# Substitutions in an antibody Fv designed against Campylobacter acyl carrier protein

Target, Campylobacter acyl carrier protein (possibly one domain of it): MTKKEFDNTLKQMALTRQEFCRLTGLAYSTVANWNDEKLPIPSWVGSWIENYEKAKSYESMRDQVFRIEKIK

Starting Fv: VH: QVQLLESGGKLVKPGGSLRLSCAASGFTVSDYEMIWIRQAPGKGLEWISYIDSLEGYKIYADSLMGRFTISRDNAKNSLYLQMNSLRTEDTAVYYCARIGKFIDPDGNFLGLLEHWGQGTLVTVSS VL: DIVMTQSPLSLPVTPGEPASISCRSSQSFEDSEGITLLEWYLQKPGQSPQLLIYLVSNRASGVPDRFSGSGSGTDFTLKISRVEAEDAGVYYCMQSSELPWTFGGGTKVEIK

This is the structural model for those sequences.
Amino acid sequence: MTKKEFDNTLKQMALTRQEFCRLTGLAYSTVANWNDEKLPIPSWVGSWIENYEKAKSYESMRDQVFRIEKIK
Amino acid sequence: QVQLLESGGKLVKPGGSLRLSCAASGFTVSDYEMIWIRQAPGKGLEWISYIDSLEGYKIYADSLMGRFTISRDNAKNSLYLQMNSLRTEDTAVYYCARIGKFIDPDGNFLGLLEHWGQGTLVTVSS
Amino acid sequence: DIVMTQSPLSLPVTPGEPASISCRSSQSFEDSEGITLLEWYLQKPGQSPQLLIYLVSNRASGVPDRFSGSGSGTDFTLKISRVEAEDAGVYYCMQSSELPWTFGGGTKVEIK
Repeated sequence: MTKKEFDNTLKQMALTRQEFCRLTGLAYSTVANWNDEKLPIPSWVGSWIENYEKAKSYESMRDQVFRIEKIK
Repeated sequence: QVQLLESGGKLVKPGGSLRLSCAASGFTVSDYEMIWIRQAPGKGLEWISYIDSLEGYKIYADSLMGRFTISRDNAKNSLYLQMNSLRTEDTAVYYCARIGKFIDPDGNFLGLLEHWGQGTLVTVSS
Repeated sequence: DIVMTQSPLSLPVTPGEPASISCRSSQSFEDSEGITLLEWYLQKPGQSPQLLIYLVSNRASGVPDRFSGSGSGTDFTLKISRVEAEDAGVYYCMQSSELPWTFGGGTKVEIK
């Protein structure tokens, strides 16, 4: 994953670098210093983002189910 | 409490090799990004090397010209700097430092150099 | 590389007087979220450096409130409102926004 792809993906997910750091436990300077030449984005980051998106989709479905159950 | 202790600094001749050690206590070295910084006598601070947590990605200042290698030994909870082809301009106090994981009162998740070792002196002279 | 230039090089101060140290960068290093990773360190005689200020203006844990940081763009300032004897040492600014991380040349504060 390139630095540009990373930044665009966070923007699409409405995540700031600050929130990404909070969720992953990475320091802000670490994320800020990622670059394609000297400090490429670690391979796990792409997988983490994919799983985060899946978890958000699952939470939305779960919350809709909970709303239906409460109405009953 | 977090502590870092450098060792291995001594007098070496130009062209020689030396390995510095940084013993860590109060934290697990592999969980943190770690760096080496040096300071020539009477001079300022120079960042020279970095090692990433977990994957162990390594970065060096261009001024080192590939002569140094950063590494860690998780079993000994220690950071190392292997220095080869030493030159007189490598004469310095060498510090190891941890990039901390800090959440400030405003909720910023930051990497700060709050913990430095005491330094170890490397002298490169004929 | 981002060059960090400090002034003055040496700053003799009478105890109780204010001190002001300038740090200028060759270019801005503010990121897309408005974050400028500028830090100040104090190296007391015979000691390793210690963090004073992070994010331009935030005091590190245990740092007295007589220390304050400010600035934007390429111009940054560390102020000590009332210098004490324990404040003697060399002060460094440092940027960690872009590799290679770079320090200023240092400002030696001496207590008269």

Numbering is sequential along each chain. Binder residues are marked HC (heavy chain) or LC (light chain), and unmarked residues belong to the target. All structures and effects on binding are a model's predictions, not measurements.

In the starting complex, CDR-L1 meets target Thr16, Arg17, Tyr28 and Ser29, while CDR-L3 hydrogen-bonds to target Asn33. CDR-H2 covers the loop from Lys38 to Pro42, and HC Glu33 in CDR-H1 hydrogen-bonds to Thr30. HC Phe109 in CDR-H3 lies against Cys21 and the loop from Gly25 to Ala27.

## Trial 1: HC K101I

Consider HC K101I, which is predicted to improve binding. In CDR-H3, HC Lys101 only grazes Gly25, whereas isoleucine rests against Ala27. A compact hydrophobic side chain plausibly suits the alanine methyl better than a flexible, charged one. Although HC Phe109 loses contact with Leu26, the variant becomes the working design.

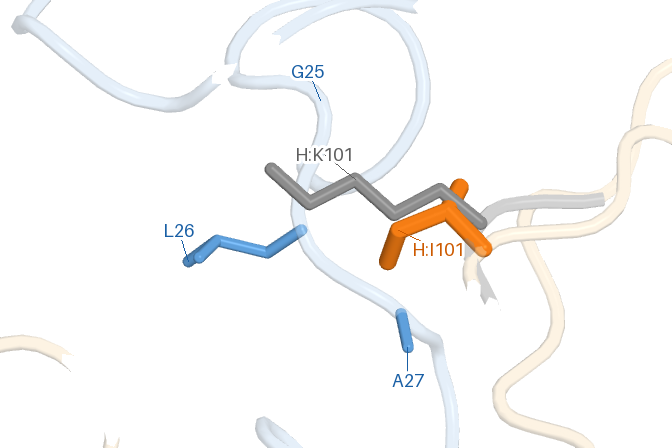
HC K101I near target Gly25, Leu26 and Ala27, with the old side chain gray, the new one orange and target residues blue. Only one of the repeated predictions is pictured each time, with dashes for its possible hydrogen bonds; the text counts only contacts that most of the models share.

## Trial 2: LC I35L

The LC I35L substitution compromises predicted affinity for the target. LC Ile35 in CDR-L1 sits against Tyr28, but the leucine variant cannot be placed reliably. Isoleucine's branching may fit the ring better, though no dependable new contacts are available to test this. Isoleucine stays.

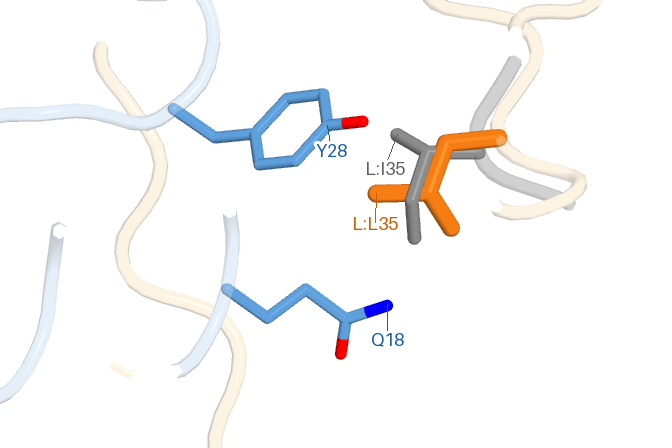
LC I35L near target Gln18 and Tyr28.

## Trial 3: HC S30G, HC Y32S and LC E33D

With HC S30G, HC Y32S and LC E33D, computed affinity stays about level with the working design. Neither CDR-H1 position engages the target steadily, before or after. LC Glu33 touches Thr16 and Arg17 and hydrogen-bonds to the backbone of Arg17 and Gln18. The shorter aspartate retains only the Thr16 contact and the Arg17 hydrogen bond, at no evident cost in this combination. None is carried forward.

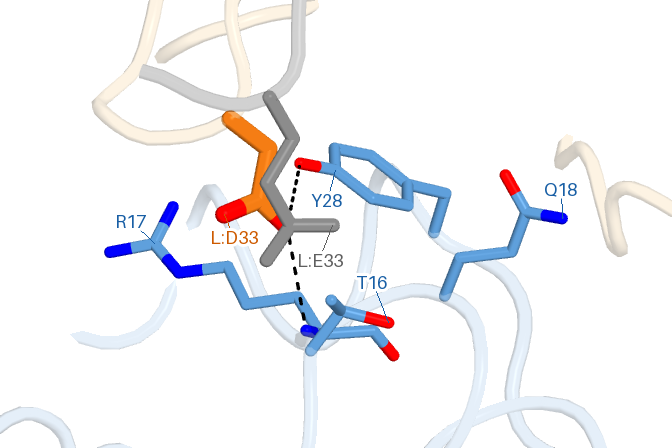
LC E33D near target Thr16, Arg17, Gln18 and Tyr28.

## Trial 4: HC D31N

HC D31N: no appreciable change in predicted binding. Neither side chain at this CDR-H1 position makes a lasting contact, which probably explains why removing the charge matters little. Aspartate stays.

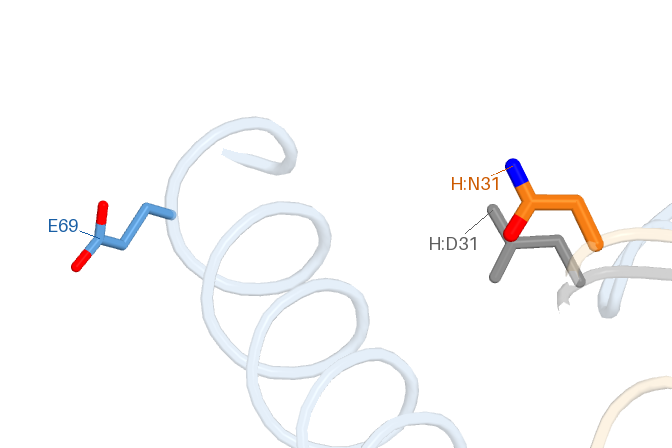
HC D31N with target Glu69.

## Trial 5: HC D52V, HC E55I and HC F109W

The variant with HC D52V, HC E55I and HC F109W is expected to bind far more weakly than the working design. Beforehand, HC Asp52 brushes Leu39, while HC Glu55 contacts Pro42 and hydrogen-bonds to the Ser43 backbone. HC Phe109 lies against Cys21, Arg22 and Gly25 and pairs backbones with Tyr28.

The variant has no trustworthy bound arrangement. Isoleucine cannot supply glutamate's hydrogen bond, and tryptophan may be too bulky, but the effects cannot be separated. All are discarded.

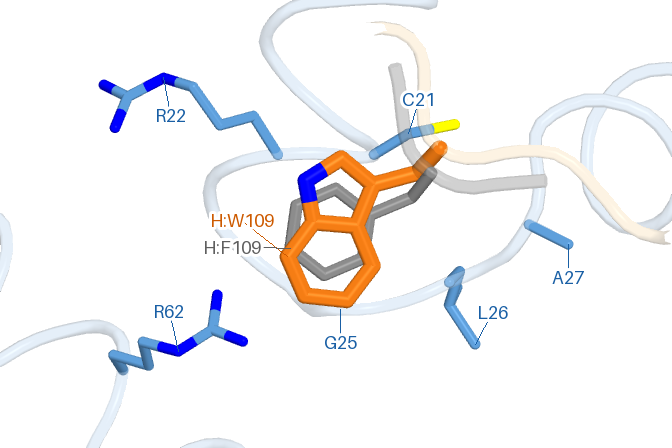
HC F109W with target Cys21, Arg22, Gly25, Leu26, Ala27 and Arg62.

## Trial 6: HC F109Y and LC W101Y

With HC F109Y and LC W101Y, the modelled interaction with the target benefits. HC Tyr109 preserves the phenylalanine's contacts. In CDR-L3, LC Tyr101 keeps the hydrogen bond that tryptophan makes to target Asn33 and also settles against that residue. The smaller ring may fit more closely, although either substitution could account for the gain. Both enter the working design.

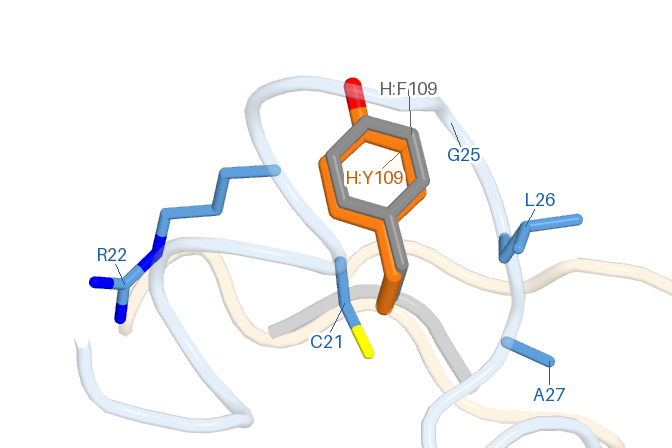
HC F109Y near target Cys21, Arg22, Gly25, Leu26 and Ala27.

## Trial 7: HC E33N and LC N58K

Consider HC E33N with LC N58K, a pair that improves predicted binding. HC Asn33 keeps glutamate's hydrogen bond to Thr30 but gives up its packing there. LC position 58, in CDR-L2, makes no stable contact in either form.

Elsewhere, HC Asp52 now rests on Leu39, HC Leu54 meets Leu26, and the LC Ser97 backbone hydrogen-bonds to target Asn33. The shorter, neutral HC side chain may let the Fv seat more closely, but its effect is not isolated. Both substitutions are kept.

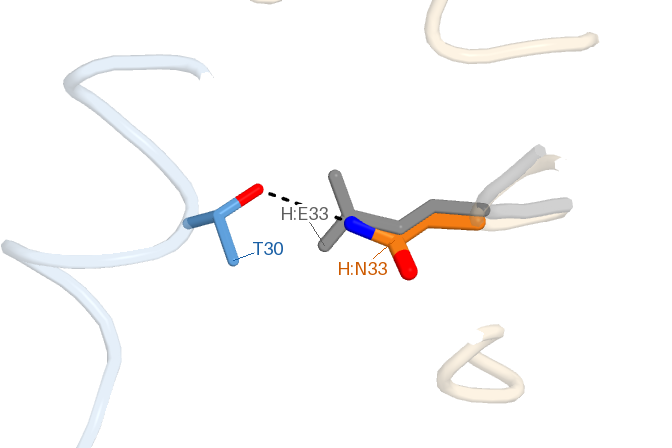
HC E33N near target Thr30.

## Trial 8: LC L37M and LC L99I

The LC L37M and LC L99I substitutions together reduce computed affinity. LC Met37 in CDR-L1 contacts Tyr28 and Ser29, and LC Ile99 in CDR-L3 contacts target Asn33, just as the leucines do. The contacts therefore do not explain the loss. Both leucines stay.

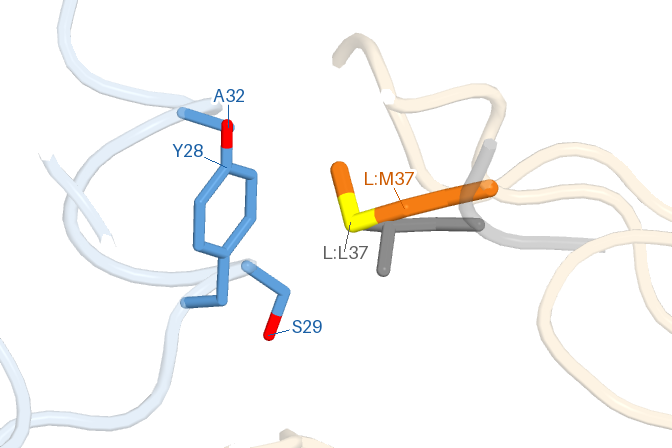
LC L37M near target Tyr28, Ser29 and Ala32.

## Trial 9: HC Y32S, HC K58E and LC S32D

With HC Y32S, HC K58E and LC S32D, predicted affinity rises above that of the working design. LC Ser32 in CDR-L1 has no regular partner, whereas aspartate forms a salt bridge with Lys11. Neighbouring LC Glu33 gains a further hydrogen bond to Gln18. The HC positions, in CDR-H1 and CDR-H2, remain without lasting contacts. The new charge pair is thus the likeliest cause, though it is not tested alone. All three are carried forward.

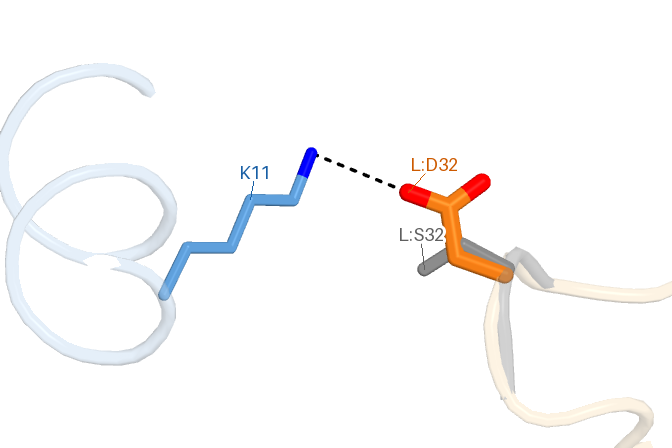
LC S32D near target Lys11.

## Trial 10: HC F102H and HC L113I

HC F102H with HC L113I: essentially no change in modelled binding. Neither CDR-H3 position holds a target contact before or after, which may explain the tolerance. The working design is unchanged.

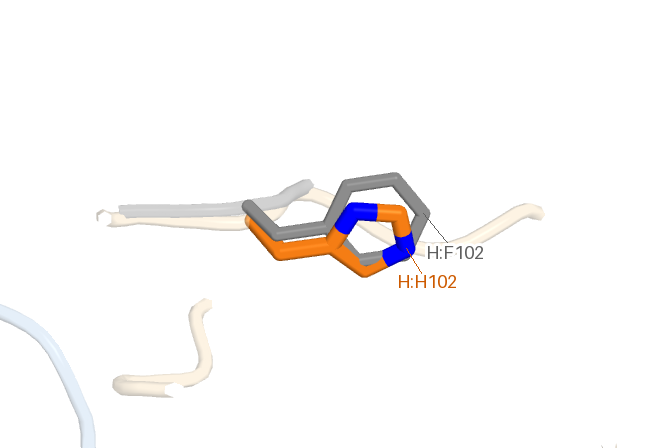
HC F102H, with no target residue close enough to be drawn.

## Trial 11: HC I99V and HC L110A

The variant with HC I99V and HC L110A is expected to bind on par with the working design. In CDR-H3, HC Val99 skims Ser29 as isoleucine does. HC Leu110 lightly touches Ala27 and Tyr28, while alanine reaches only Ala27. LC Glu33 loses its added hydrogen bond to Gln18, suggesting that this bond contributes little. Neither substitution is kept.

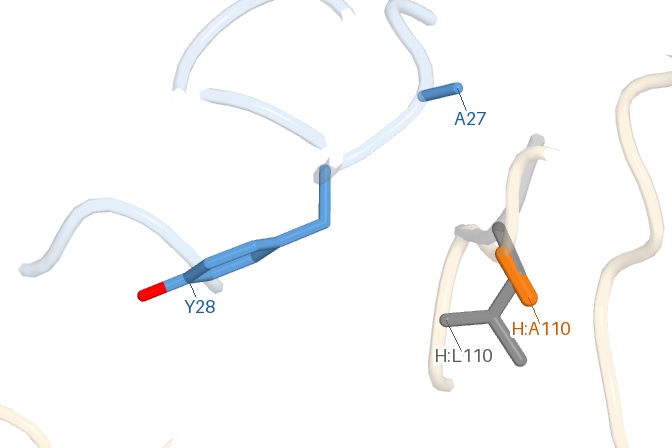
HC L110A near target Ala27 and Tyr28.

## Trial 12: HC I99V

The predicted interaction between the target and the HC I99V variant is essentially unaffected. Both side chains make only marginal contact with Ser29, so isoleucine's extra carbon appears dispensable. The working design retains HC Ile99.

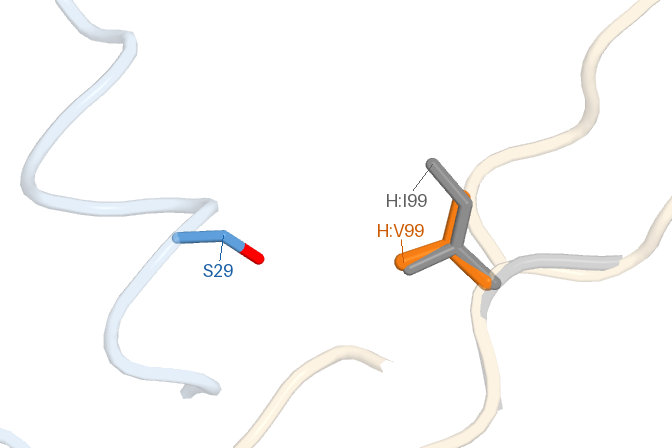
HC I99V near target Ser29.

## Trial 13: HC I99V, HC F102H and LC A60L

Consider HC I99V, HC F102H and LC A60L, which together leave computed binding about the same. HC Val99 again grazes Ser29. HC position 102 and LC position 60, in CDR-L2, lack persistent target contacts with either side chain. None is adopted.

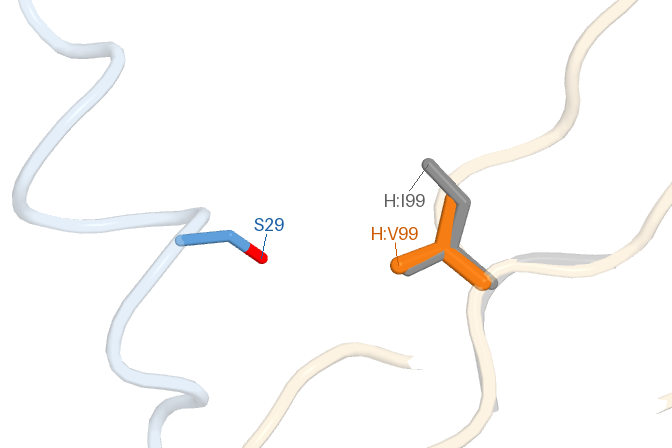
HC I99V beside target Ser29.

## Trial 14: HC Y109H and LC E33I

The HC Y109H and LC E33I substitutions severely compromise predicted affinity. HC His109 retains the contacts with Cys21, Arg22 and the Tyr28 backbone but loses Gly25. LC Ile33 touches Thr16 and Gln18 but makes none of glutamate's hydrogen bonds, and LC Asp31 loses its salt bridge with Arg17. A new hydrogen bond from HC Asn108 to Gln18 does not compensate.

Arg17 and Gln18 begin a helix, where exposed backbone NH groups typically welcome a carboxylate. Disrupting this polar network plausibly drives the loss, though histidine may share responsibility. Both are discarded.

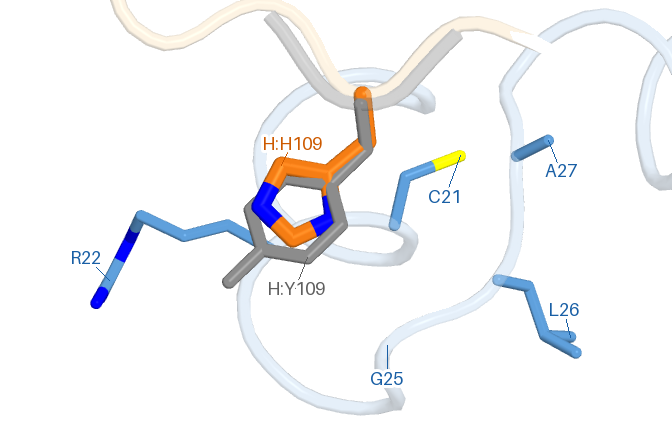
HC Y109H near target Cys21, Arg22, Gly25, Leu26 and Ala27.

## Trial 15: HC N33D and HC Y109L

With HC N33D and HC Y109L, modelled affinity sinks below that of the working design. HC Asp33 scarcely reaches Thr30 and lacks the hydrogen bond made by both asparagine and glutamate, which points to geometry and not charge alone. HC Leu109 keeps the backbone pairing with Tyr28 and the Gly25 contact but trades Cys21 and Arg22 for Leu26 and Ala27. Either change could be costly, and neither is kept.

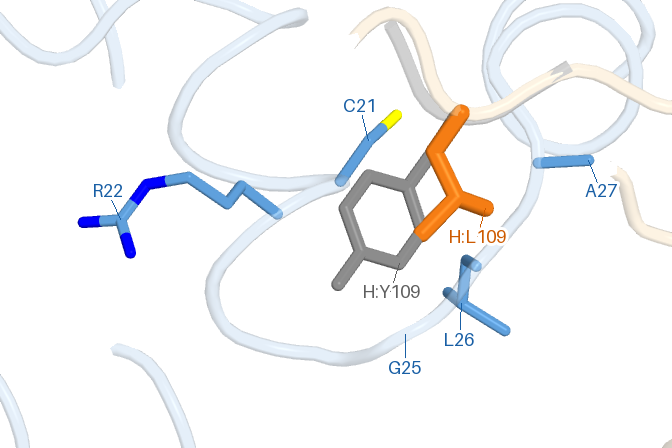
HC Y109L near target Cys21, Arg22, Gly25, Leu26 and Ala27.

## The final design

The best design overall comes from trial 9. It carries HC Y32S, E33N, K58E, K101I and F109Y, together with LC S32D, N58K and W101Y. It is predicted to bind far better than the starting Fv, with moderate confidence in the modelled interface.

Final Fv: VH: QVQLLESGGKLVKPGGSLRLSCAASGFTVSDSNMIWIRQAPGKGLEWISYIDSLEGYEIYADSLMGRFTISRDNAKNSLYLQMNSLRTEDTAVYYCARIGIFIDPDGNYLGLLEHWGQGTLVTVSS VL: DIVMTQSPLSLPVTPGEPASISCRSSQSFEDDEGITLLEWYLQKPGQSPQLLIYLVSKRASGVPDRFSGSGSGTDFTLKISRVEAEDAGVYYCMQSSELPYTFGGGTKVEIK

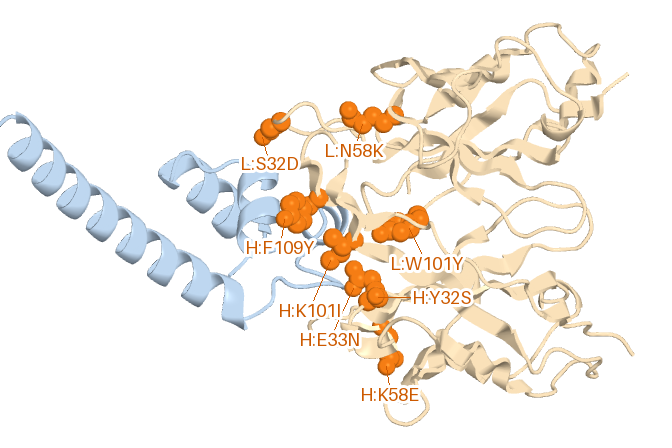
The final complex, with the target pale blue, the binder pale orange and side chains that differ from the start as orange spheres.

## What this target wants from a binder

The predictions favor an acidic CDR-L1, with LC Asp31 pairing with Arg17, LC Asp32 with Lys11, and a carboxylate at LC position 33 accepting backbone hydrogen bonds at the start of the helix. They also favor LC Ile35 and LC Leu37 against Tyr28, and LC Leu99 and LC Tyr101 against target Asn33.

On the heavy chain, they favor hydrophobic HC Ile101, a hydrogen-bond partner for Thr30 such as HC Asn33, and a six-membered aromatic ring at HC position 109 against Cys21, Arg22 and Gly25. HC Tyr50, HC Leu54, HC Tyr57 and HC Ile59 cover the loop from Lys38 to Pro42, flanked by polar links from HC Glu55 to Ser43 and HC Asp62 to Lys38, though these residues are not tested individually.

The predictions disfavor LC I35L and, when made together, LC L37M and LC L99I, so even conservative swaps at packed positions carry risk. They also disfavor combinations that remove hydrogen bonds at LC Glu33, HC Glu55 or HC Asn33 while placing histidine, tryptophan or leucine at HC position 109, although individual contributions remain unresolved. The substitutions tried at peripheral HC positions 31, 99, 102, 110 and 113 make little predicted difference.